# Reshaping a minibinder for a DUF4911 protein

The target is a DUF4911 domain-containing protein from Desulfonauticus. Its site is a largely helical surface of aromatic and aliphatic side chains, mixed with charged ones.

Target sequence: MFSCRIYLKIPRSEIAYLKFLIEGWDNLAYFTVIDKYKAVVQLVCSKDYLQQVLFFLKKINSELNIDIIYVKEEI

Starting 78-residue minibinder: GDEEEEEEEAAPFAGANGKARRRALILISYLMEFLKELIRRNPSRKERMLSRLRRVIRRLAPWLSDSEIDELFDRAFG

Computed backbone of the complex, before any changes:
């Protein structure tokens, strides 16, 4: 099983909002706050769902000011 | 949080003005598109996901009535 890591920067006030939107969909993604002062967040999802998660993040980005820092795929 | 308490004016999700309402409806639309794909991949999860989606919509858009939410569901999933 391959896991992918998505690193995001988001305004601190929106961290709870993003967590609310992304969690609870049957282990779609695991959410971790990497640095709460710089508001850096890590999402871990399977490679099978990476495109869907990225698409969703790109859609909501205009409303939540999400900056995708980088995506790391594991083999 | 205490979004429900808003005093009823400090709501972090939905405000009283048109901009905040538009933002919430846009986010709901994106979430519904996203869930349609998740359901397509795993149809057995549909009922659980739609039940949770209704709760999410009530938090994001507390001004929507149950019948308005039903209309959104019909349009997106019917």
């Amino acid at each position: 099983m391959f896991s992918c890591r998505i690193y995001l920067k988001i305004p601190r006030s929106e961290i709870a909002y993003l967590k609310f939107l992304i969690e609870g969909w049957d282990n779609l993604a695991y959410f971790t706050v990497i640095d709460k002062y710089k508001a850096v967040v890590q999402l871990v999802c399977s490679k099978d769902y990476l495109q869907q998660v990225l698409f969703f993040l790109k859609k909501i980005n205009s409303e939540l000011n999400i900056d995708i820092i980088y995506v790391k795929e594991e083999i | 949080g205490d979004e429900e308490e808003e005093e009823e004016e400090a709501a972090p999700f939905a405000g009283a003005n048109g901009k905040a309402r538009r933002r919430a409806l846009i986010l709901i639309s994106y979430l519904m598109e996203f869930l349609k794909e998740l359901i397509r991949r795993n149809p057995s999860r549909k009922e659980r996901m739609l039940s949770r989606l209704r709760r999410v919509i009530r938090r994001l858009a507390p001004w929507l009535s149950d019948s308005e939410i039903d209309e959104l569901f019909d349009r997106a999933f019917g």

The binder meets the site mainly through two helices. All structures and binding outcomes here are predictions, with no measurements behind them. Each variant mutates the binder and is compared with the baseline, the best design so far.

## Alanine in place of Arg23, methionine of Glu33, proline of Arg41, serine of Val56

How does the starting design respond?

Result: Predicted affinity is much lower, and no reliable pose emerges. Alanine cannot reproduce Arg23's salt bridge to target Glu14, nor proline Arg41's hydrogen bond to the target's Asp48 backbone. Serine also puts a polar group where Val56 meets target Phe20 and Trp25. Any of these could matter.

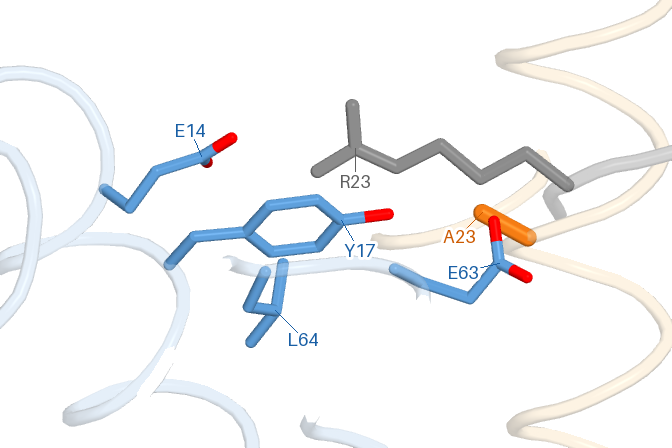
Alanine (orange) in place of Arg23 (gray), overlaid on the baseline pose, with target Glu14, Tyr17 and Glu63 (blue). Dashes in these pictures mark polar contacts in a single prediction; the text goes by what most predictions agree on, which may be fewer bonds.

## Lysine in place of Arg23, proline of Glu37, glutamate of Arg41, histidine of Asn42

What follows from rearranging these charges?

Result: Predicted affinity is essentially unchanged, so the baseline stays. Lys23 keeps the salt bridge to target Glu14 and still rests against target Tyr17 and Glu63, suggesting that another long, positive side chain can serve here. Binder positions 37 and 41 lose their contacts without evident net cost.

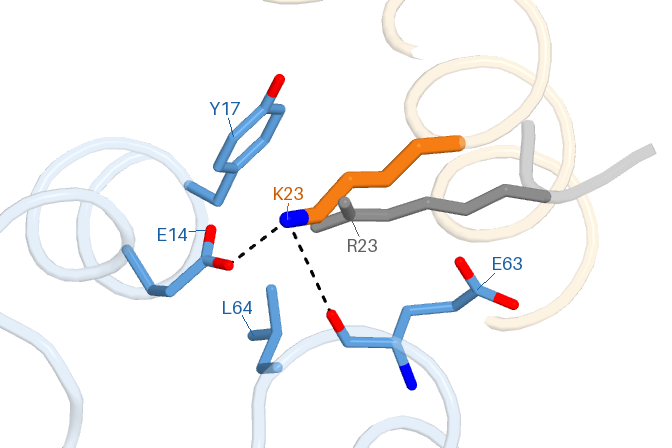
Lysine in place of Arg23, with target Glu14, Tyr17 and Glu63.

## Asparagine in place of Tyr30, arginine of Leu31, alanine of Leu35, proline of Arg41

How does a more polar first helix fare?

Result: The predicted effect is strongly negative, leaving the binder's placement uncertain. In the baseline, Tyr30 covers target Lys59 and Ile60, while both leucines touch target Trp25. Leu31 also meets target Phe56, so arginine there plausibly forces a charge into greasy surroundings.

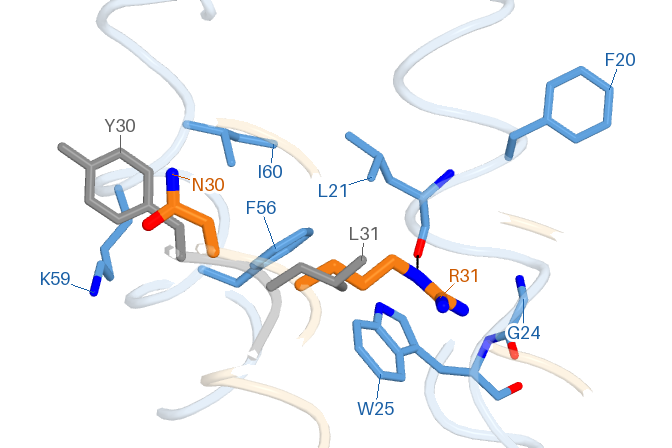
Arginine in place of Leu31 and asparagine of Tyr30, with target Trp25, Phe56 and Ile60.

## Tyrosine in place of Arg23, histidine of Leu27, lysine of Arg52, glycine of Leu60

What happens when each helix takes two mutations?

Result: These are expected to reduce affinity sharply, and they yield no dependable complex. Arg23, Leu27 and Leu60 all lie against target Tyr17 in the baseline. Polar histidine and tiny glycine may leave that ring poorly covered.

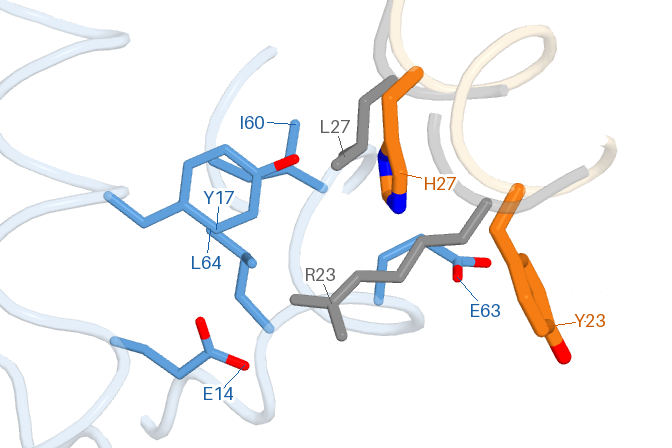
Histidine in place of Leu27 and tyrosine of Arg23, overlaid on the baseline pose, with target Tyr17 and Glu63.

## Isoleucine in place of Leu31, methionine of Arg45, proline of Arg48, leucine of Arg52

What does shedding three arginines do?

Result: Predicted affinity is far lower, with no trustworthy pose. Arg45 and Arg48 both pair with target Asp26 in the baseline, which their neutral replacements cannot do. Proline may also distort the second helix.

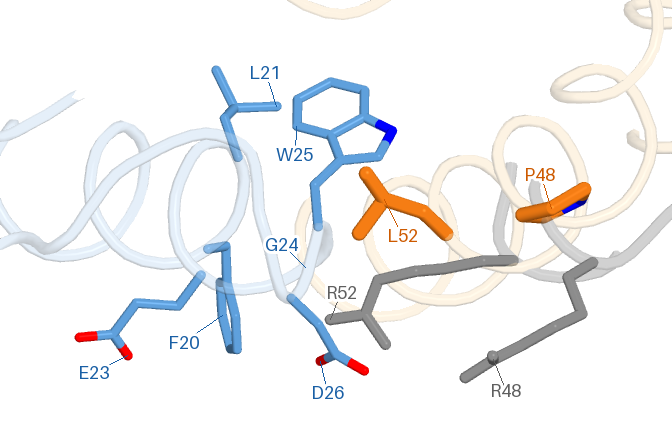
Leucine in place of Arg52 and proline of Arg48, with target Gly24, Trp25 and Asp26.

## Tyrosine in place of Phe13, leucine of Met49, isoleucine of Arg52, asparagine of Arg59

How do mutations concentrated in the second helix play out?

Result: A large drop in affinity is predicted, and the docking is unresolved. In the baseline, Phe13 touches target Tyr17, Arg52 target Gly24 and Trp25, and Arg59 target Phe20. Shorter side chains at 52 and 59 may fail to reach, though neither is tested alone.

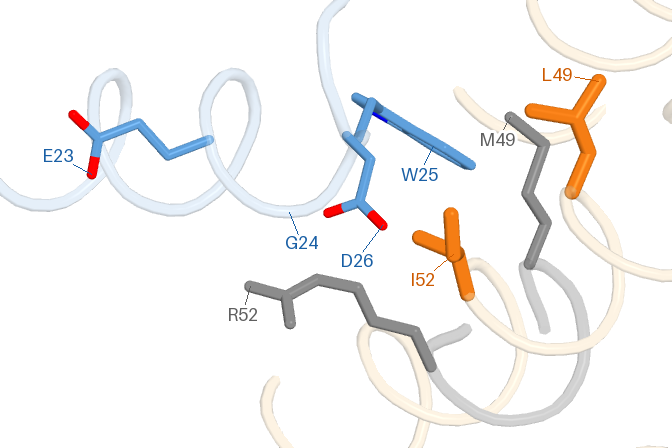
Isoleucine in place of Arg52 and leucine of Met49, with target Gly24, Trp25 and Asp26.

## Tyrosine in place of Arg23, aspartate of Glu33

What difference does this pair make?

Result: It is expected to reduce affinity greatly, and no convincing pose remains. Glu33 only grazes target Lys59, and aspartate preserves its charge. The likelier cause is therefore Tyr23, a bulky, neutral ring unable to form a salt bridge with target Glu14.

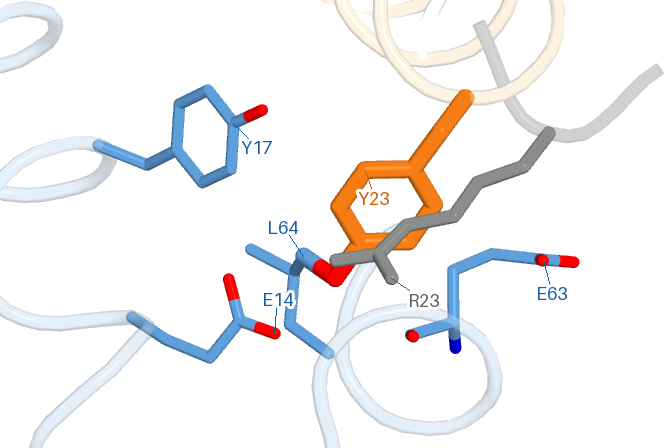
Tyrosine in place of Arg23, with target Glu14, Tyr17 and Glu63.

## Alanine in place of Glu9, asparagine of Ala16, arginine of Ile26, tyrosine of Met49

Where does this mix of loop and helix mutations lead?

Result: Predicted affinity is higher, and this variant becomes the baseline. Arg26 keeps isoleucine's contact with target Glu63 and adds a salt bridge. Where methionine merely brushes target Trp25 and Asp26, binder Tyr49 settles against both and hydrogen-bonds to the aspartate. Positions 9 and 16 make little or no contact, so the helix mutations probably matter more.

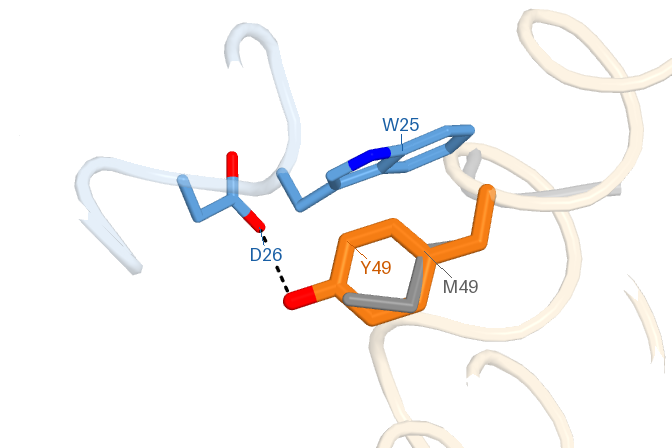
Tyrosine in place of Met49, with target Trp25 and Asp26.

## Glutamine in place of Tyr30, phenylalanine of Tyr49

What comes of exchanging two binder tyrosines?

Result: The predicted effect is large and negative. Gln30 hydrogen-bonds to the target's Ser62 and Lys59 backbone but loses target Ile60. Phe49 keeps its packing while giving up the bond to target Asp26, and binder Leu31 and Leu38 also lose contacts. The new polar bonds seem a poor substitute for hydrophobic coverage.

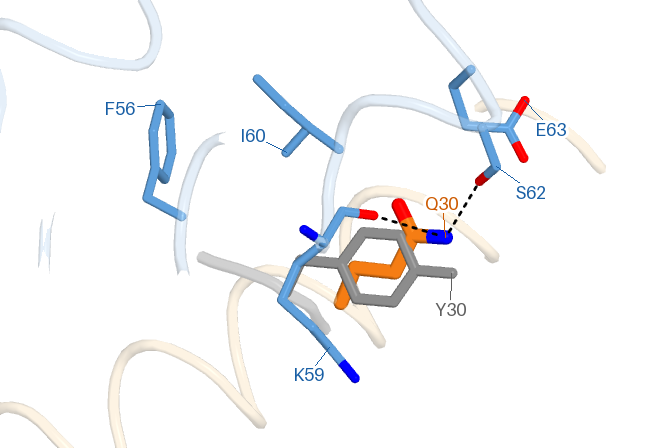
Glutamine in place of Tyr30, with target Lys59, Ile60 and Ser62.

## Glutamine in place of Arg26, leucine of Phe34, alanine of Leu35, lysine of Arg45

How do four smaller side chains perform?

Result: Predicted affinity is lower. Gln26 loses the salt bridge to target Glu63, Lys45 lets go of target Asp26, and binder Tyr49 loses its hold on target Trp25 and Asp26. Leu34 and Ala35 both touch target Trp25, so the cost may lie with the lost polar links.

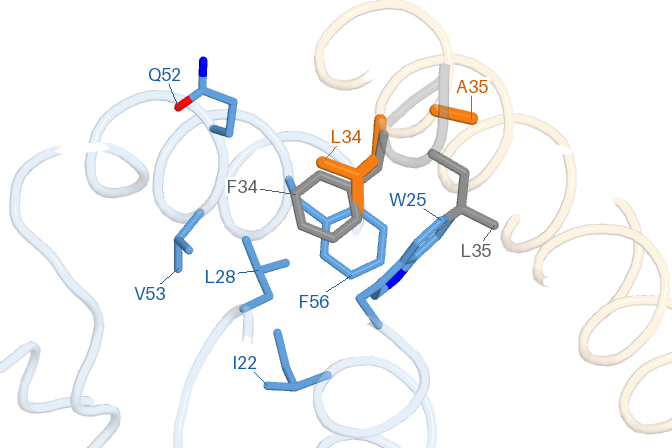
Leucine in place of Phe34 and alanine of Leu35, with target Trp25, Gln52 and Phe56.

## Tyrosine in place of Arg26, histidine of Arg45, tyrosine of Arg52, leucine of Val56

What if rings replace arginines?

Result: Affinity is predicted to fall steeply, with no credible pose. The mutations remove the arginines that pair with target Glu63 and Asp26 and hydrogen-bond to the target's Glu23 backbone. Leu56 might also crowd target Phe20.

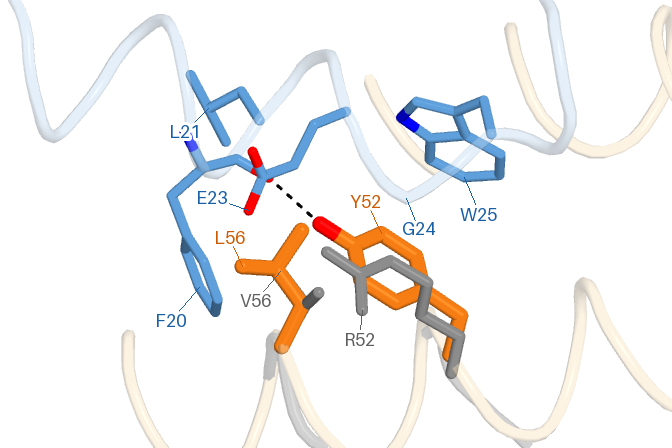
Tyrosine in place of Arg52 and leucine of Val56, with target Phe20, Glu23 and Trp25.

## Serine in place of Glu33, tyrosine of Leu38, methionine of Asn42, glycine of Tyr49

What does redistributing bulk do?

Result: Predicted affinity is much lower, and the binder cannot be placed reliably. Glycine removes a ring from beside target Trp25, while Tyr38 may overfill leucine's space by target Leu28. Glu33's salt bridge to target Lys59 and Asn42's hydrogen bond to target Tyr49 are also forfeited.

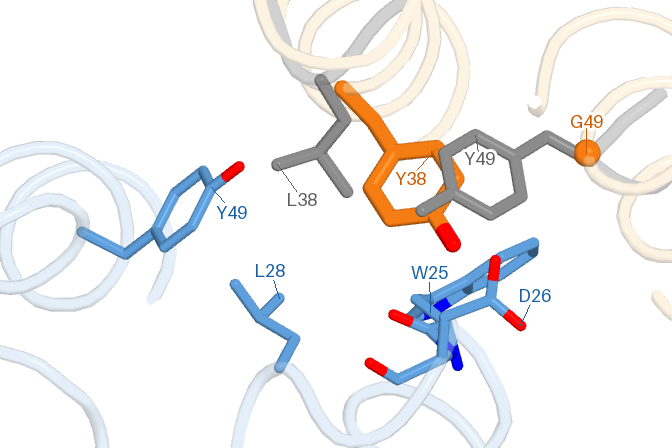
Tyrosine in place of Leu38 and glycine of binder Tyr49, overlaid on the baseline pose, with target Trp25 and Leu28.

## Arginine in place of Glu5, leucine of Glu37

How does removing two acidic side chains affect binding?

Result: This is expected to enhance affinity, and both mutations enter the baseline. Leu37 retains contact with target Gln52 and adds target Phe55, plausibly a better partner for leucine than for glutamate. Binder Tyr49 and Arg52 each lose a hydrogen bond. Arg5 has no lasting contact, though its charge could contribute.

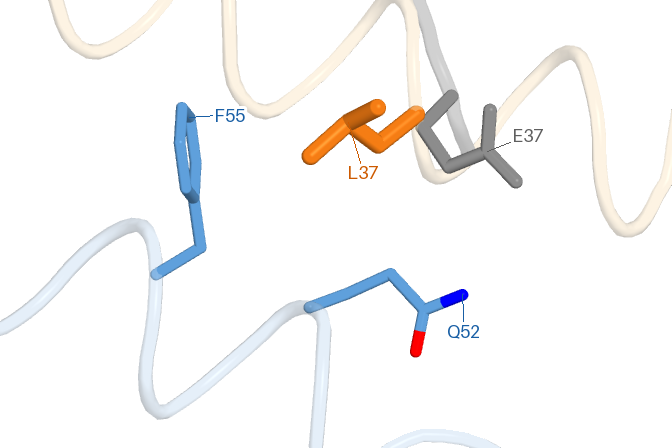
Leucine in place of Glu37, with target Gln52 and Phe55.

## Leucine in place of Phe34, alanine of Leu35, phenylalanine of Tyr49, asparagine of Arg52

How do three familiar mutations behave alongside a new one?

Result: The predicted effect is positive, and all four carry forward. Leu34 gives up target Ile22, Leu28 and Val53 but joins Ala35 and Phe49 around target Trp25. Phe49 also reaches target Tyr49. Asn52 hydrogen-bonds to both the backbone and side chain of target Asp26, perhaps compensating for Arg45's lost salt bridge. The familiar three appear earlier in variants with lower predicted affinity, so their value seems to depend on their company.

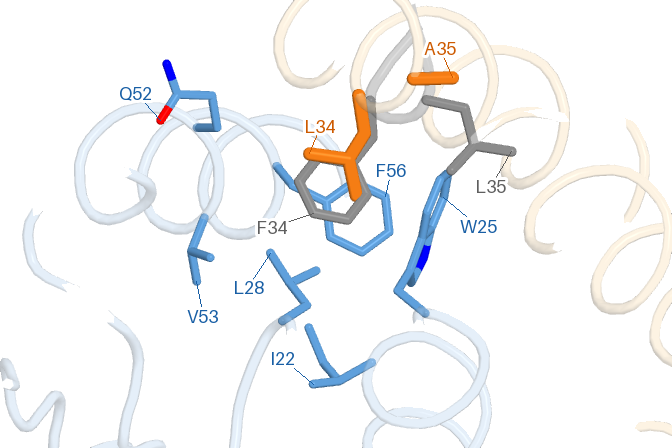
Leucine in place of Phe34 and alanine of Leu35, with target Trp25, Leu28 and Phe56.

## Methionine in place of Arg45, tyrosine of Leu60

What do one less charge and one more ring bring?

Result: They are expected to reduce affinity. Tyr60 keeps target Tyr17 and Phe20 and adds target Leu21, but binder Val56 loses target Phe20, hinting that the ring displaces its neighbor. Position 45 makes only glancing contact either way.

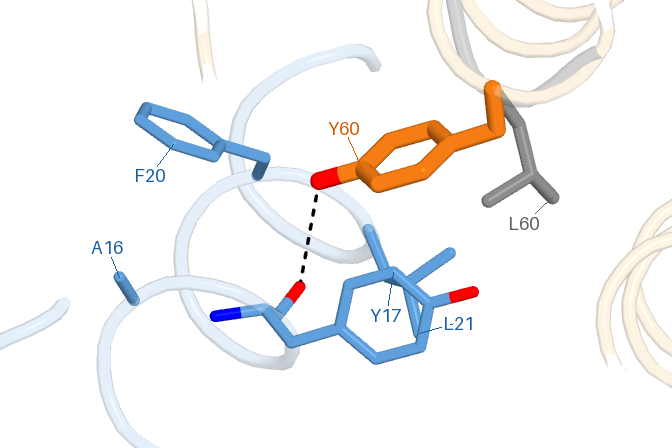
Tyrosine in place of Leu60, with target Tyr17, Phe20 and Leu21.

## Tyrosine in place of Phe13, isoleucine of Arg23, glutamate of Leu37, alanine of Val56

What happens when Glu37 returns in this combination?

Result: Predicted affinity is lower. Ile23 loses the salt bridges to target Glu14 and Glu63, Tyr13 leaves target Tyr17, and Ala56 scarcely reaches target Phe20. Glu37 keeps both of leucine's contacts, so the other three offer the clearer explanation.

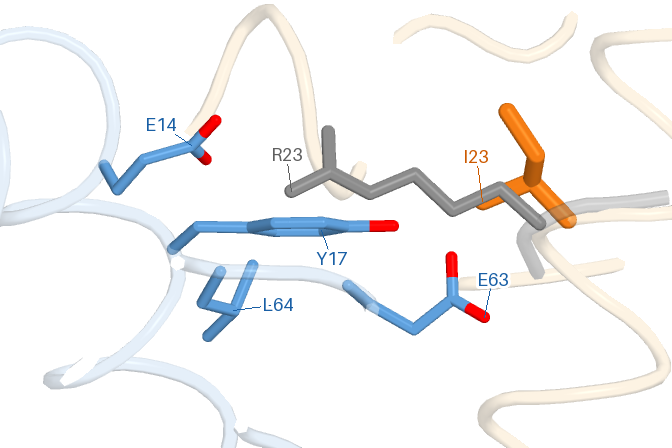
Isoleucine in place of Arg23, with target Glu14, Tyr17 and Glu63.

## The overall best design

The best variant carries Arg5, Ala9, Asn16, Arg26, Leu34, Ala35, Leu37, Phe49 and Asn52. Its predicted affinity is much higher than the starting design's, and its interface is modelled with confidence.

Final sequence: GDEEREEEAAAPFAGNNGKARRRALRLISYLMELAKLLIRRNPSRKERFLSNLRRVIRRLAPWLSDSEIDELFDRAFG

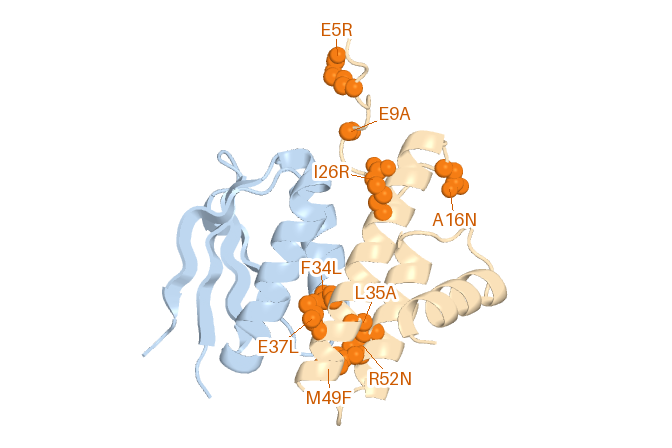
The final complex, with the target pale blue, the binder pale orange and mutated side chains as orange spheres.

## What this target wants

The predictions favor a hydrophobic center. Binder Leu31, Leu34, Ala35, Leu38, Phe49 and Leu53 surround target Trp25. Binder Phe13, Leu27, Val56 and Leu60 cover the target's Tyr17 and Phe20 patch. An aromatic residue at binder position 30 suits target Phe56 and Ile60, and leucine at 37 suits target Phe55.

Around that center, they favor matched polar partners: long, positive side chains at binder positions 23 and 26 for target Glu14 and Glu63, and a hydrogen-bonding residue such as Asn52 for target Asp26.

They disfavor neutral residues at binder positions 23 and 26, polar or charged replacements at 27, 30 and 31, glycine at 49 or 60, and tyrosine at 38 or 60. Every variant combines mutations, so these preferences remain inferences about residues acting together.